Reshaping a nanobody against an Escherichia coli fimbrial protein

The target was a fimbrial protein from Escherichia coli, or possibly one domain of it. The site consisted mostly of loops, mixing nonpolar and charged side chains.

Target sequence: ELTGAGKQVYTATRVRVTFDGIPGETPDKFSLTGQADGINMQIMDNYGYPARAGKSMPPLILRGNEDGLDYSLRIVRNGYPLKAGDYYAALRFKLDY

Starting nanobody: QVQLVESGGGVVQAGGSLRLSCAASGSNVRIYRMAWYRQAPGNVRRLVAAIFTGNGRTNYEDSVRGRFTISRDNAENTVSLQMNSLKPEDTAIYYCNVRYYDPDEEDAGESWGQGTQVTVSS

In silico complex, binder last:
């Protein structure tokens, strides 16, 4: 529905994003495969909330002409000793309106 | 709900400066984005600048980049817009906007201020 000063404002939409993959050593991390060890991956939103595998991120309000979905990936320690090597992850994501 | 109180609008000559301020108050929610929009007569309301509370990332409309600076005070939930080198085309009603997450309702929300007039004379 249009909001704001009139009919020209694009409709705000609530969106829920879920990232799914293999959980890491804690629920706020994702596992990596490959020869590397000692690391997991985190997916963070712009508020700093880390994704949990299979759980919805906090919902967002988006307007199509202003916003995209922005998430950051980072490699973090998982508590085990570091081992260098290649690494790989497969992730799925779902958008719910 | 979050209530927004805007201040700092007025009339200024071209080349001048104004600082808009907006204080957010209300329920115990997590504001994740604070922003300023503007609407000139006969035009749509447009985003001017936004700041994300978690990482401090900012976003600016191209026409104001380098002239306007958005900032916030974490302790007071106050967002400001420093507007320098003002031009007549910056004349508009400026609106404060916040987007927040309510953890008790597990839902997002958005609030708008009432608007403050900025008029830049030639």
């Amino acid at each position: 529905e249009l909001t704001g000063a009139g009919k020209q404002v694009y409709t705000a939409t609530r969106v829920r994003v879920t990232f799914d993959g293999i959980p890491g050593e804690t629920p706020d991390k994702f596992s990596l495969t490959g020869q590397a060890d000692g690391i997991n991956m985190q997916i963070m939103d712009n508020y700093g909330y880390p994704a949990r595998a299979g759980k919805s991120m906090p919902p967002l309000i988006l307007r199509g002409n202003e916003d995209g979905l922005d998430y950051s990936l980072r490699i973090v320690r998982n508590g085990y000793p570091l081992k260098a090597g290649d690494y790989y992850a497969a992730l799925r994501f779902k958008l719910d309106y | 709900q979050v209530q927004l109180v805007e201040s700092g609008g007025g009339v200024v000559q071209a080349g001048g400066s104004l600082r808009l301020s907006c204080a957010a108050s209300g329920s115990n929610v997590r504001i994740y984005r604070m922003a300023w929009y503007r609407q000139a007569p006969g035009n749509v309301r447009r985003l001017v600048a936004a700041i994300f509370t978690g990482n401090g990332r900012t976003n600016y409309e191209d026409s104001v980049r380098g002239r306007f600076t958005i900032s916030r005070d974490n302790a007071e939930n106050t967002v400001s817009l420093q507007m320098n080198s003002l031009k007549p085309e910056d004349t508009a009603i400026y609106y404060c906007n916040v987007r927040y997450y309510d953890p008790d309702e597990e839902d997002a929300g958005e609030s708008w201020g009432q608007g403050t007039q900025v008029t830049v004379s030639s």

All structures and binding effects described here were computed, not measured.

The first step put isoleucine in place of the nanobody's Phe52 and phenylalanine in place of Gly54, both in the binding loop CDR2. Phe52 had rested against the target's Asn46, while Gly54 only grazed Asn46 and Tyr47. The variant was predicted to bind better and became the best design so far. Ile52 kept the contact with target Asn46, and Phe54 reached target Met44, Tyr47 and Gly48. The added ring probably buried more surface, though the swaps were not tested separately.

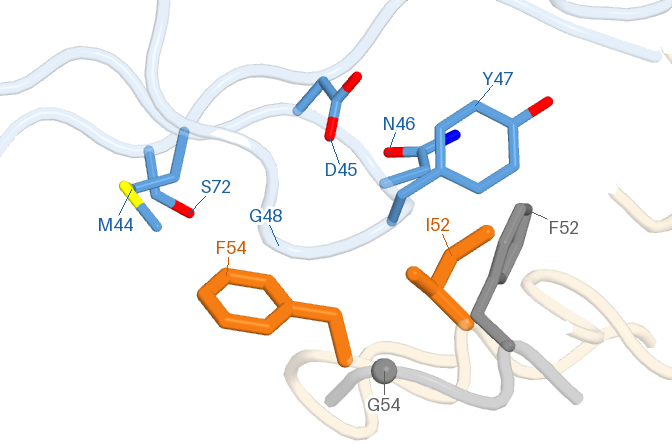
Isoleucine in place of Phe52 and phenylalanine in place of Gly54, with old side chains gray, new ones orange and target residues, including Met44, Asn46 and Tyr47, blue. The close-ups each come from a single predicted structure, whose polar contacts are dashed; the text follows the consensus of the predictions, so the two can differ.

Next came threonine in place of Ile52 and, in CDR3, valine in place of Glu106 and leucine in place of Glu110. The old residues had respectively touched the target's Asn46, made a backbone hydrogen bond to Arg16 and formed a salt bridge with Arg63. Predicted binding was far worse, and the swaps were dropped. The variant could not be placed reliably; losing the charge pair may have contributed.

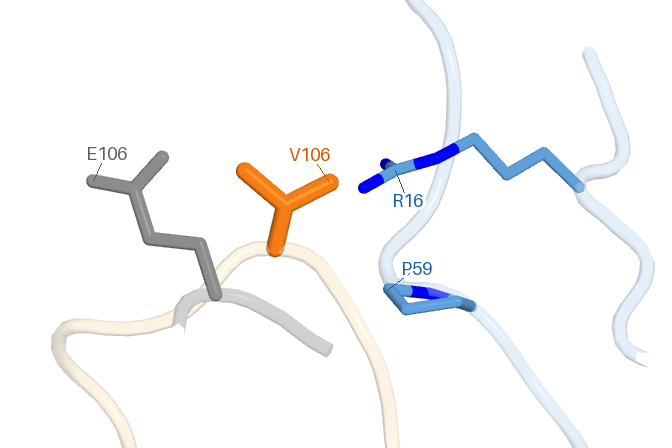
Valine in place of Glu106 near target Arg16 and Pro59, with the variant laid onto the earlier pose.

Within CDR3, glutamate then replaced Arg99, leucine replaced Tyr101 and glycine replaced Ala108. Arg99 had engaged the target's Ile61 and Asp67, Tyr101 its Tyr47, Pro58 and Pro59, and Ala108 its Arg14 and the stretch from Pro59 to Ile61. This design badly underperformed in silico and was set aside. Its binding geometry was uncertain, but an acid near target Asp67 and reduced nonpolar contact were plausible liabilities.

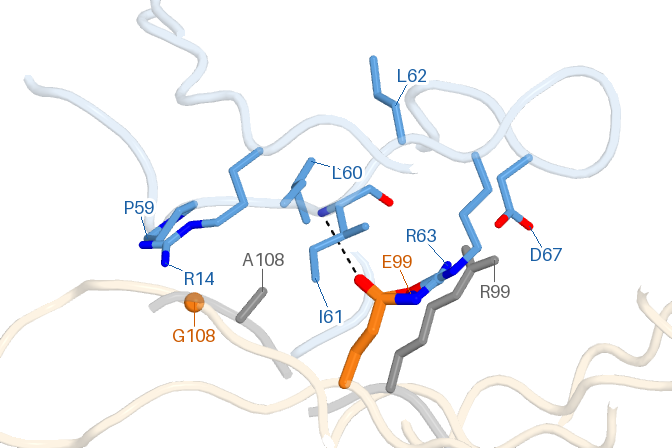
Glutamate in place of Arg99 and glycine in place of Ala108, with target Arg14, Ile61 and Asp67.

The following step put asparagine in place of Thr53, which had no lasting target contact, and tryptophan in place of Gly109, which brushed the target's Ile61. The pair was predicted to boost binding and was kept. Asn53 found no steady partner either, while Trp109 lay against target Arg14. An aromatic face suits arginine's flat, charged end, which may have helped.

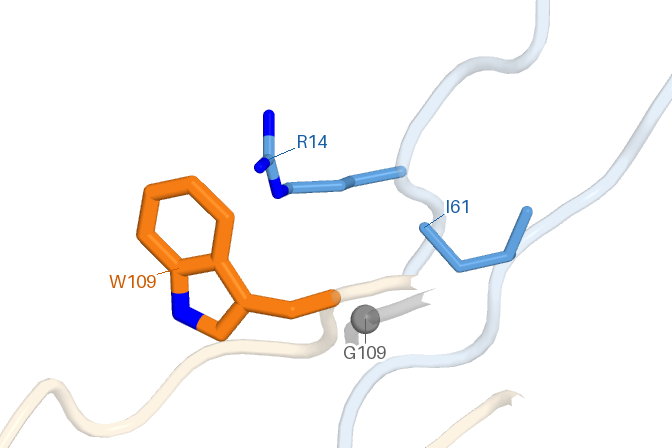
Tryptophan in place of Gly109, beside target Arg14 and Ile61.

Serine then took the place of Tyr32 in CDR1, and glycine that of Ile52. Tyr32 had touched the target's Asn46, Tyr47 and Leu60 and hydrogen-bonded to its Ile61 backbone; Ile52 had touched its Asn46. The variant came out ahead in the prediction and was carried forward. Ser32 still met target Asn46 and Tyr47, Phe54 gained backbone hydrogen bonds with target Asn46, and the nanobody's Arg30 reached target Tyr49, although Trp109 drifted from target Arg14. Less bulk perhaps let the loops settle closer.

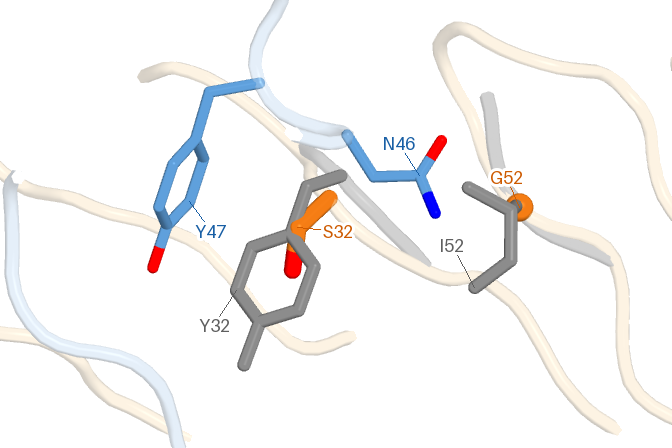
Serine in place of Tyr32 and glycine in place of Ile52 near target Asn46 and Tyr47, with the old binder laid onto the new pose.

Another step introduced isoleucine in place of Arg99, proline in place of Tyr101 and serine in place of Glu106. Arg99 had held the target's Ile61 and Asp67, Tyr101 had lain against its Tyr47, Tyr49, Pro58 and Pro59, and Glu106 had skimmed its Arg16 and Pro59. The swaps were predicted to be highly damaging and were discarded. No dependable complex emerged, possibly because the arginine's charge and tyrosine's ring were both gone.

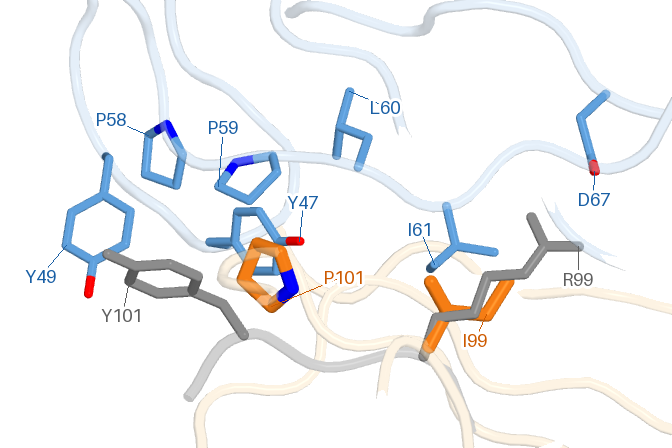
Isoleucine in place of Arg99 and proline in place of Tyr101, laid onto the earlier pose near target Tyr47, Pro59, Ile61 and Asp67.

Tyrosine next returned in place of Ser32, with glycine in place of both Phe54 and Trp109. Ser32 had contacted the target's Asn46 and Tyr47, Phe54 its Met44, Asn46 and Gly48, and Trp109, faintly, its Arg14 and Ile61. The design was predicted to bind far worse and was not kept. The nanobody shifted, and Tyr32 regained its bond to target Ile61 while Gly54 made little contact. A looser hold around target Asn46 was a likely cause.

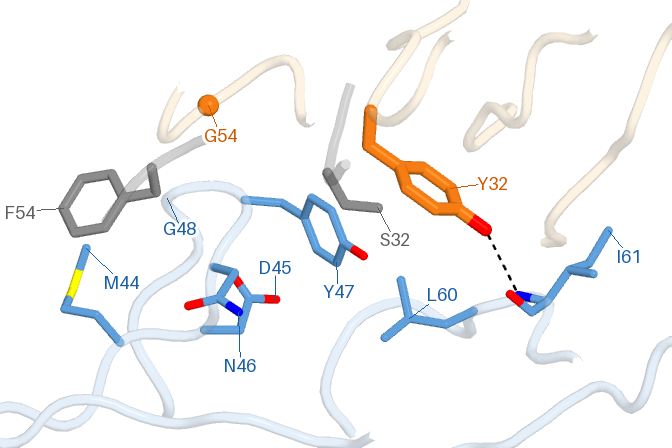
Glycine in place of Phe54 and tyrosine in place of Ser32, with target Met44, Asn46, Tyr47 and Ile61.

Proline in place of Arg57 was paired with tryptophan in place of Tyr101. Arg57 had formed a salt bridge with the target's Asp70, and Tyr101 had covered its patch of tyrosines and prolines. The pair fell far behind in the prediction and was dropped. With no trustworthy placement, the lost charge, a constrained backbone and an oversized ring all remained possible explanations.

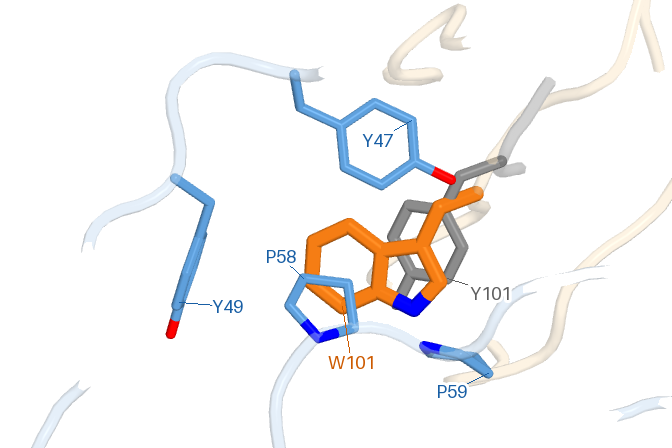
Tryptophan in place of Tyr101, with target Tyr47, Tyr49, Pro58 and Pro59.

The next swaps were tyrosine in place of Ser32 and lysine in place of Gly52. Ser32 had leaned on the target's Asn46 and Tyr47, while Gly52 scarcely reached Asn46. They were predicted to diminish binding sharply and were rejected. Lys52 formed a salt bridge with target Asp70, but hydrogen bonds to target Asn46 and Tyr47 disappeared elsewhere. The added bulk may have unseated the neighboring loops.

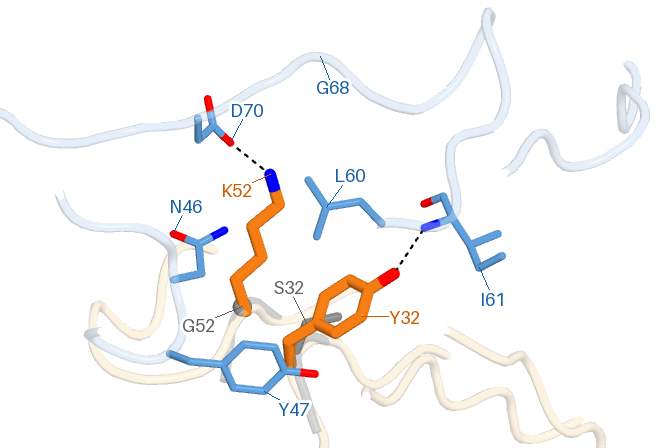
Tyrosine in place of Ser32 and lysine in place of Gly52 near target Asn46, Tyr47 and Asp70, with the old binder laid onto the new pose.

Proline in place of Arg57, the partner of target Asp70, was then combined with tyrosine in place of Asn97, which had no steady contact. The variant underperformed severely in silico and was left behind. Pro57 lacked a partner, Tyr97 only grazed target Arg63, and in the shifted complex Phe54 lost its contact with target Met44 and its bonds to Asn46. Proline may have disturbed CDR2 as well as removing a salt bridge.

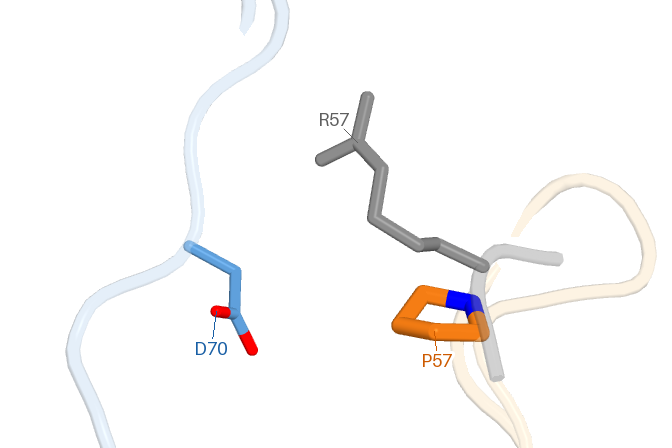
Proline in place of Arg57, with target Asp70.

Proline next replaced Ala108, and glycine replaced Trp109. Ala108 had nestled against the target's Pro59, Leu60 and Ile61 and made a backbone hydrogen bond to its Arg14; Trp109 had made only glancing contacts. Predicted binding was much worse, so the pair was not retained. The model offered no reliable arrangement. Proline lacks a backbone amide hydrogen and restricts loop shape, either of which could have spoiled this close fit.

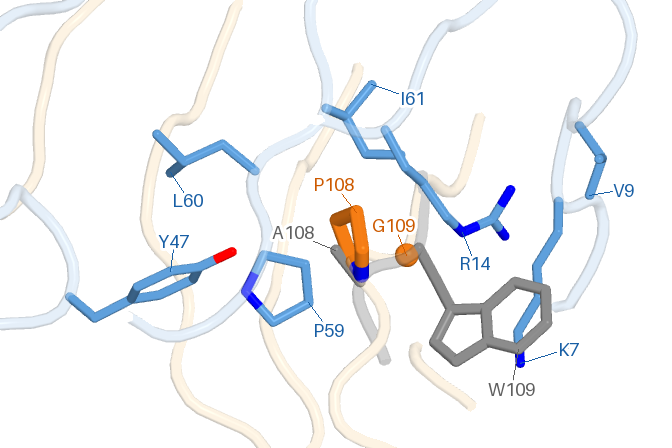
Proline in place of Ala108 and glycine in place of Trp109, laid onto the earlier pose near target Arg14, Pro59, Leu60 and Ile61.

A further step restored threonine in place of Asn53 and glycine in place of Phe54. Asn53 had brushed the target's Asn46, while Phe54 had bonded to it and covered Met44 and Gly48. The result came out behind in the prediction and was dropped. Gly54 kept the backbone bonds, and Thr53 also bonded to target Asn46, so the missing ring contacts seemed the likelier cost.

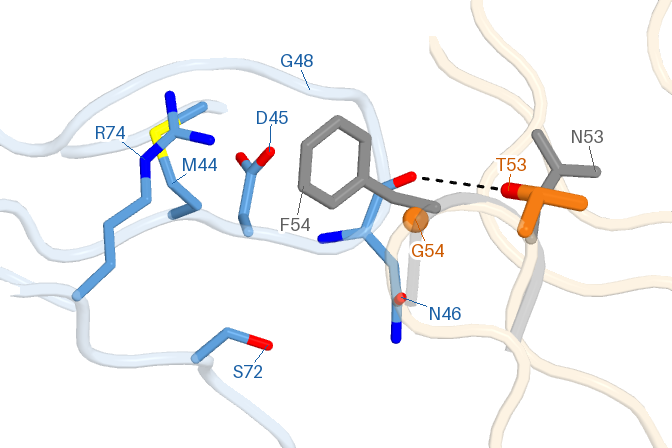
Glycine in place of Phe54 and threonine in place of Asn53, with target Met44, Asn46 and Gly48.

Histidine then went in place of Ser32, which had touched the target's Asn46 and Tyr47, and glutamate in place of Tyr101, which had covered its tyrosine and proline patch. These swaps were predicted to be very damaging and went no further. The nanobody moved, leaving His32 against target Tyr47 and Glu101 hardly reaching target Pro58. A charged carboxylate was probably a poor match for that largely nonpolar surface.

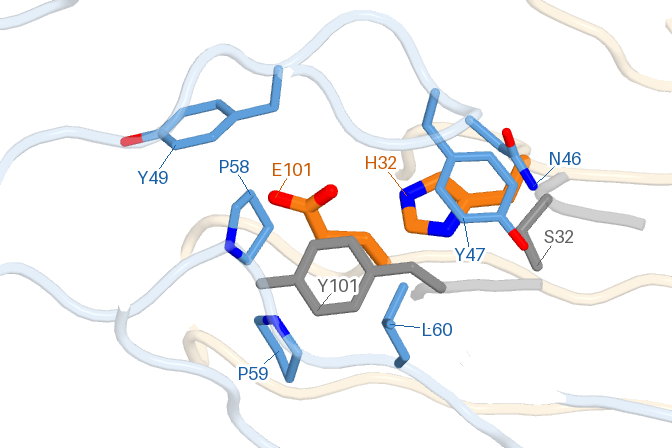
Glutamate in place of Tyr101 and histidine in place of Ser32, with target Asn46, Tyr47, Tyr49 and Pro58.

Next were aspartate in place of Ile31, lysine in place of Glu110 and asparagine in place of Ser111. Ile31 had skimmed the target's Asn46 and Tyr47, Glu110 had paired with its Arg63, and Ser111 had no regular partner. The set was predicted to diminish binding greatly and was discarded. Its contacts could not be assigned with confidence, though lysine may have been repelled by target Arg63.

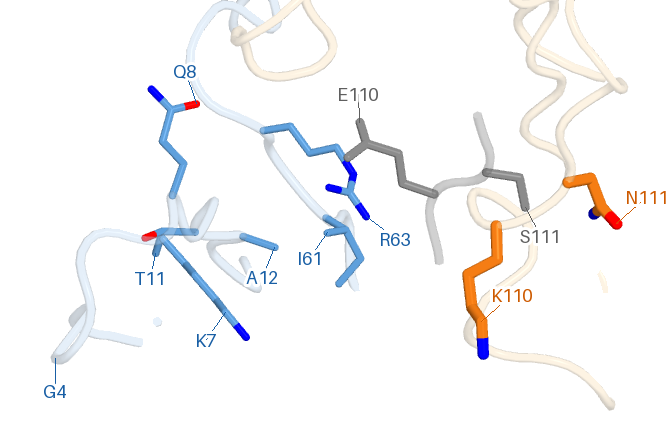
Lysine in place of Glu110 and asparagine in place of Ser111, with target residues including Ile61 and Arg63.

Glutamine in place of Asn55 came with threonine in place of Ala108. Asn55 had hydrogen-bonded to the target's Asn46 and Asp70, and Ala108 had sat against its Pro59, Leu60 and Ile61. The variant trailed far behind in the prediction and was not adopted. Gln55 bonded to target Ser72 instead, and Thr108 to target Tyr47 and Pro59, but the nanobody shifted and lost contacts with target Asn46. The new bonds apparently did not compensate for the altered fit.

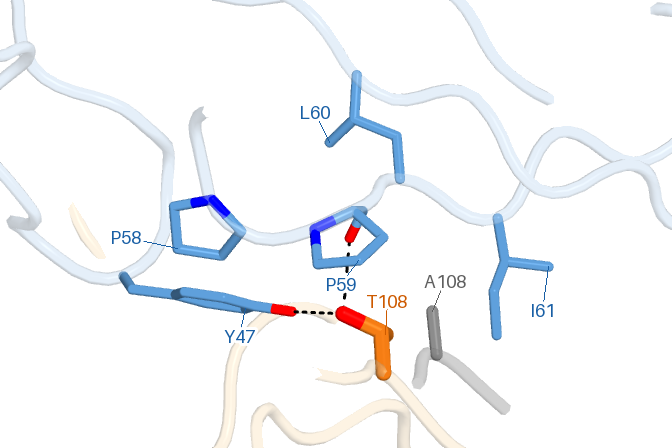
Threonine in place of Ala108, with target Tyr47, Pro59 and Ile61.

Tyrosine then replaced Phe54, which had touched the target's Met44, Asn46 and Gly48, and phenylalanine replaced Tyr101 on its tyrosine and proline patch. The exchange was predicted to be tolerated, with about the same binding, and the best design so far stayed unchanged. Both rings preserved the earlier contacts, and Tyr54 also reached target Ser72. This suggested that the rings mattered more than the hydroxyl groups.

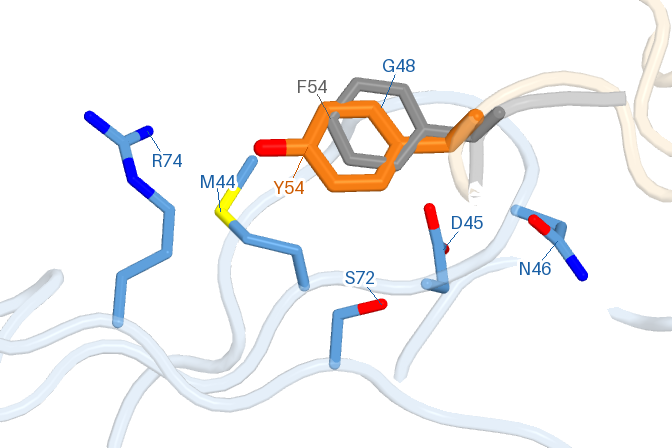
Tyrosine in place of Phe54, with target Met44, Asn46, Gly48 and Ser72.

Another step combined tyrosine in place of Ser32, lysine in place of Gly52 and glycine in place of Phe54. All three old residues had met the target's Asn46, Gly52 only lightly. The design was predicted to bind much worse and was set aside. Lys52 engaged target Gly68 and Asp70, and Tyr32 reached target Leu60 and Ile61, but Gly54 made almost no contact. The shifted nanobody had given up much of its hold on target Asn46 and Tyr47, probably outweighing those gains.

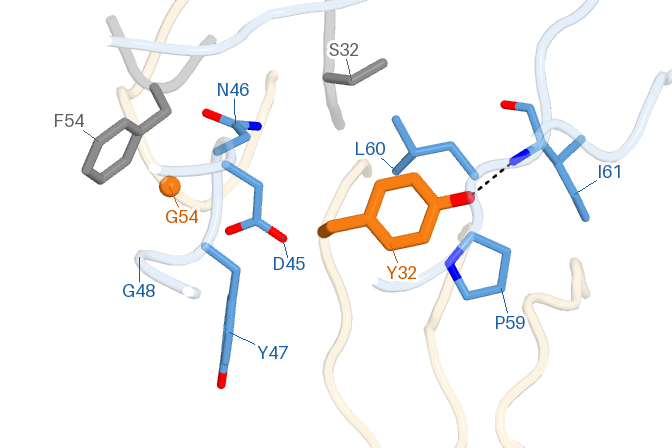
Glycine in place of Phe54 and tyrosine in place of Ser32, with target Asn46, Tyr47, Leu60 and Ile61.

Asparagine in place of Ser32 followed, with lysine in place of Gly52 and glycine in place of Trp109. Ser32 had rested on the target's Asn46 and Tyr47, while the other two had made only faint contacts. This variant outperformed the best design so far in silico and succeeded it. Asn32 preserved serine's contacts, and Gly109 grazed target Ile61. Lys52 touched the target's Asn46, formed salt bridges with its Asp67 and Asp70 and bonded to its Gly68 backbone. Lysine seemed to suit this acidic loop when position 32 was compact, although no swap was isolated.

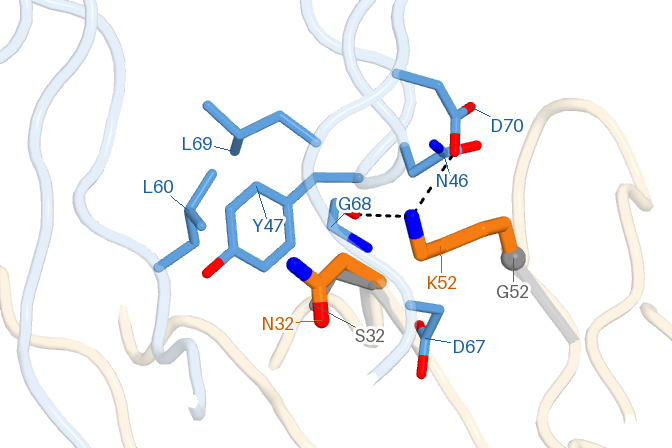
Lysine in place of Gly52 and asparagine in place of Ser32 near target Asn46, Asp67, Gly68 and Asp70, with the old binder laid onto the new pose.

Phenylalanine then replaced Arg99, glutamine replaced Tyr100 and alanine replaced Asp107. Arg99 had engaged the target's Ile61 and Glu66, Tyr100 had brushed its Tyr47, and Asp107 had paired with its Arg14. The combination was predicted to be severely damaging and was dropped. No convincing complex was found, plausibly because salt bridges to target Glu66 and Arg14 were removed together.

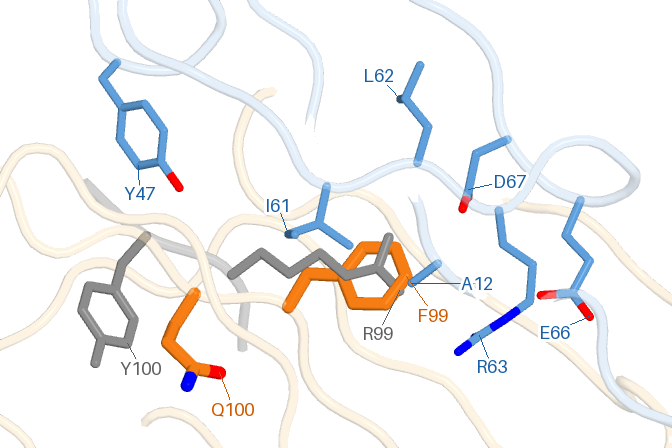
Phenylalanine in place of Arg99 and glutamine in place of Tyr100, with target Tyr47, Ile61 and Glu66.

The best design overall carried asparagine in place of Tyr32, lysine in place of Phe52, asparagine in place of Thr53 and phenylalanine in place of Gly54. It was predicted to bind far better than the starting nanobody, with a confidently modelled interface.

Final nanobody: QVQLVESGGGVVQAGGSLRLSCAASGSNVRINRMAWYRQAPGNVRRLVAAIKNFNGRTNYEDSVRGRFTISRDNAENTVSLQMNSLKPEDTAIYYCNVRYYDPDEEDAGESWGQGTQVTVSS

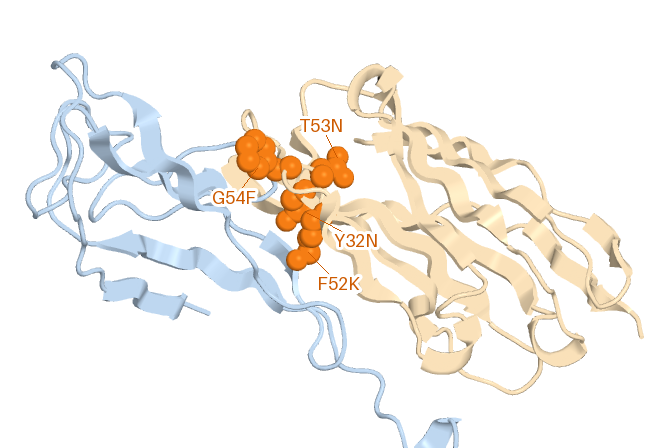
The whole final complex, with the target pale blue, the binder pale orange and side chains that differ from the start as orange spheres.

The predictions favored a binder that fitted closely around the target's Asn46 and Tyr47, with a compact polar residue, serine or asparagine, at nanobody position 32 and phenylalanine or tyrosine at position 54. In CDR3 they favored either of those rings at position 101, against the target's tyrosines and prolines, and a small alanine at 108. Complementary charges surrounded these contacts: the nanobody's Arg33, Lys52, Arg57 and Arg99 faced the acidic target loop bearing Glu66, Asp67 and Asp70, while the nanobody's Asp107 and Glu110 paired with target Arg14 and Arg63. Tryptophan at nanobody position 109 appeared dispensable.

The predictions disfavored designs with a ring at nanobody position 32, glycine at 54, proline at 57, a larger residue at 108, or tryptophan or a nonaromatic residue at 101, as well as those that gave up the charges at 99, 107 or 110. Because every step changed several residues, these preferences were inferred from combinations, and none was established for a single swap.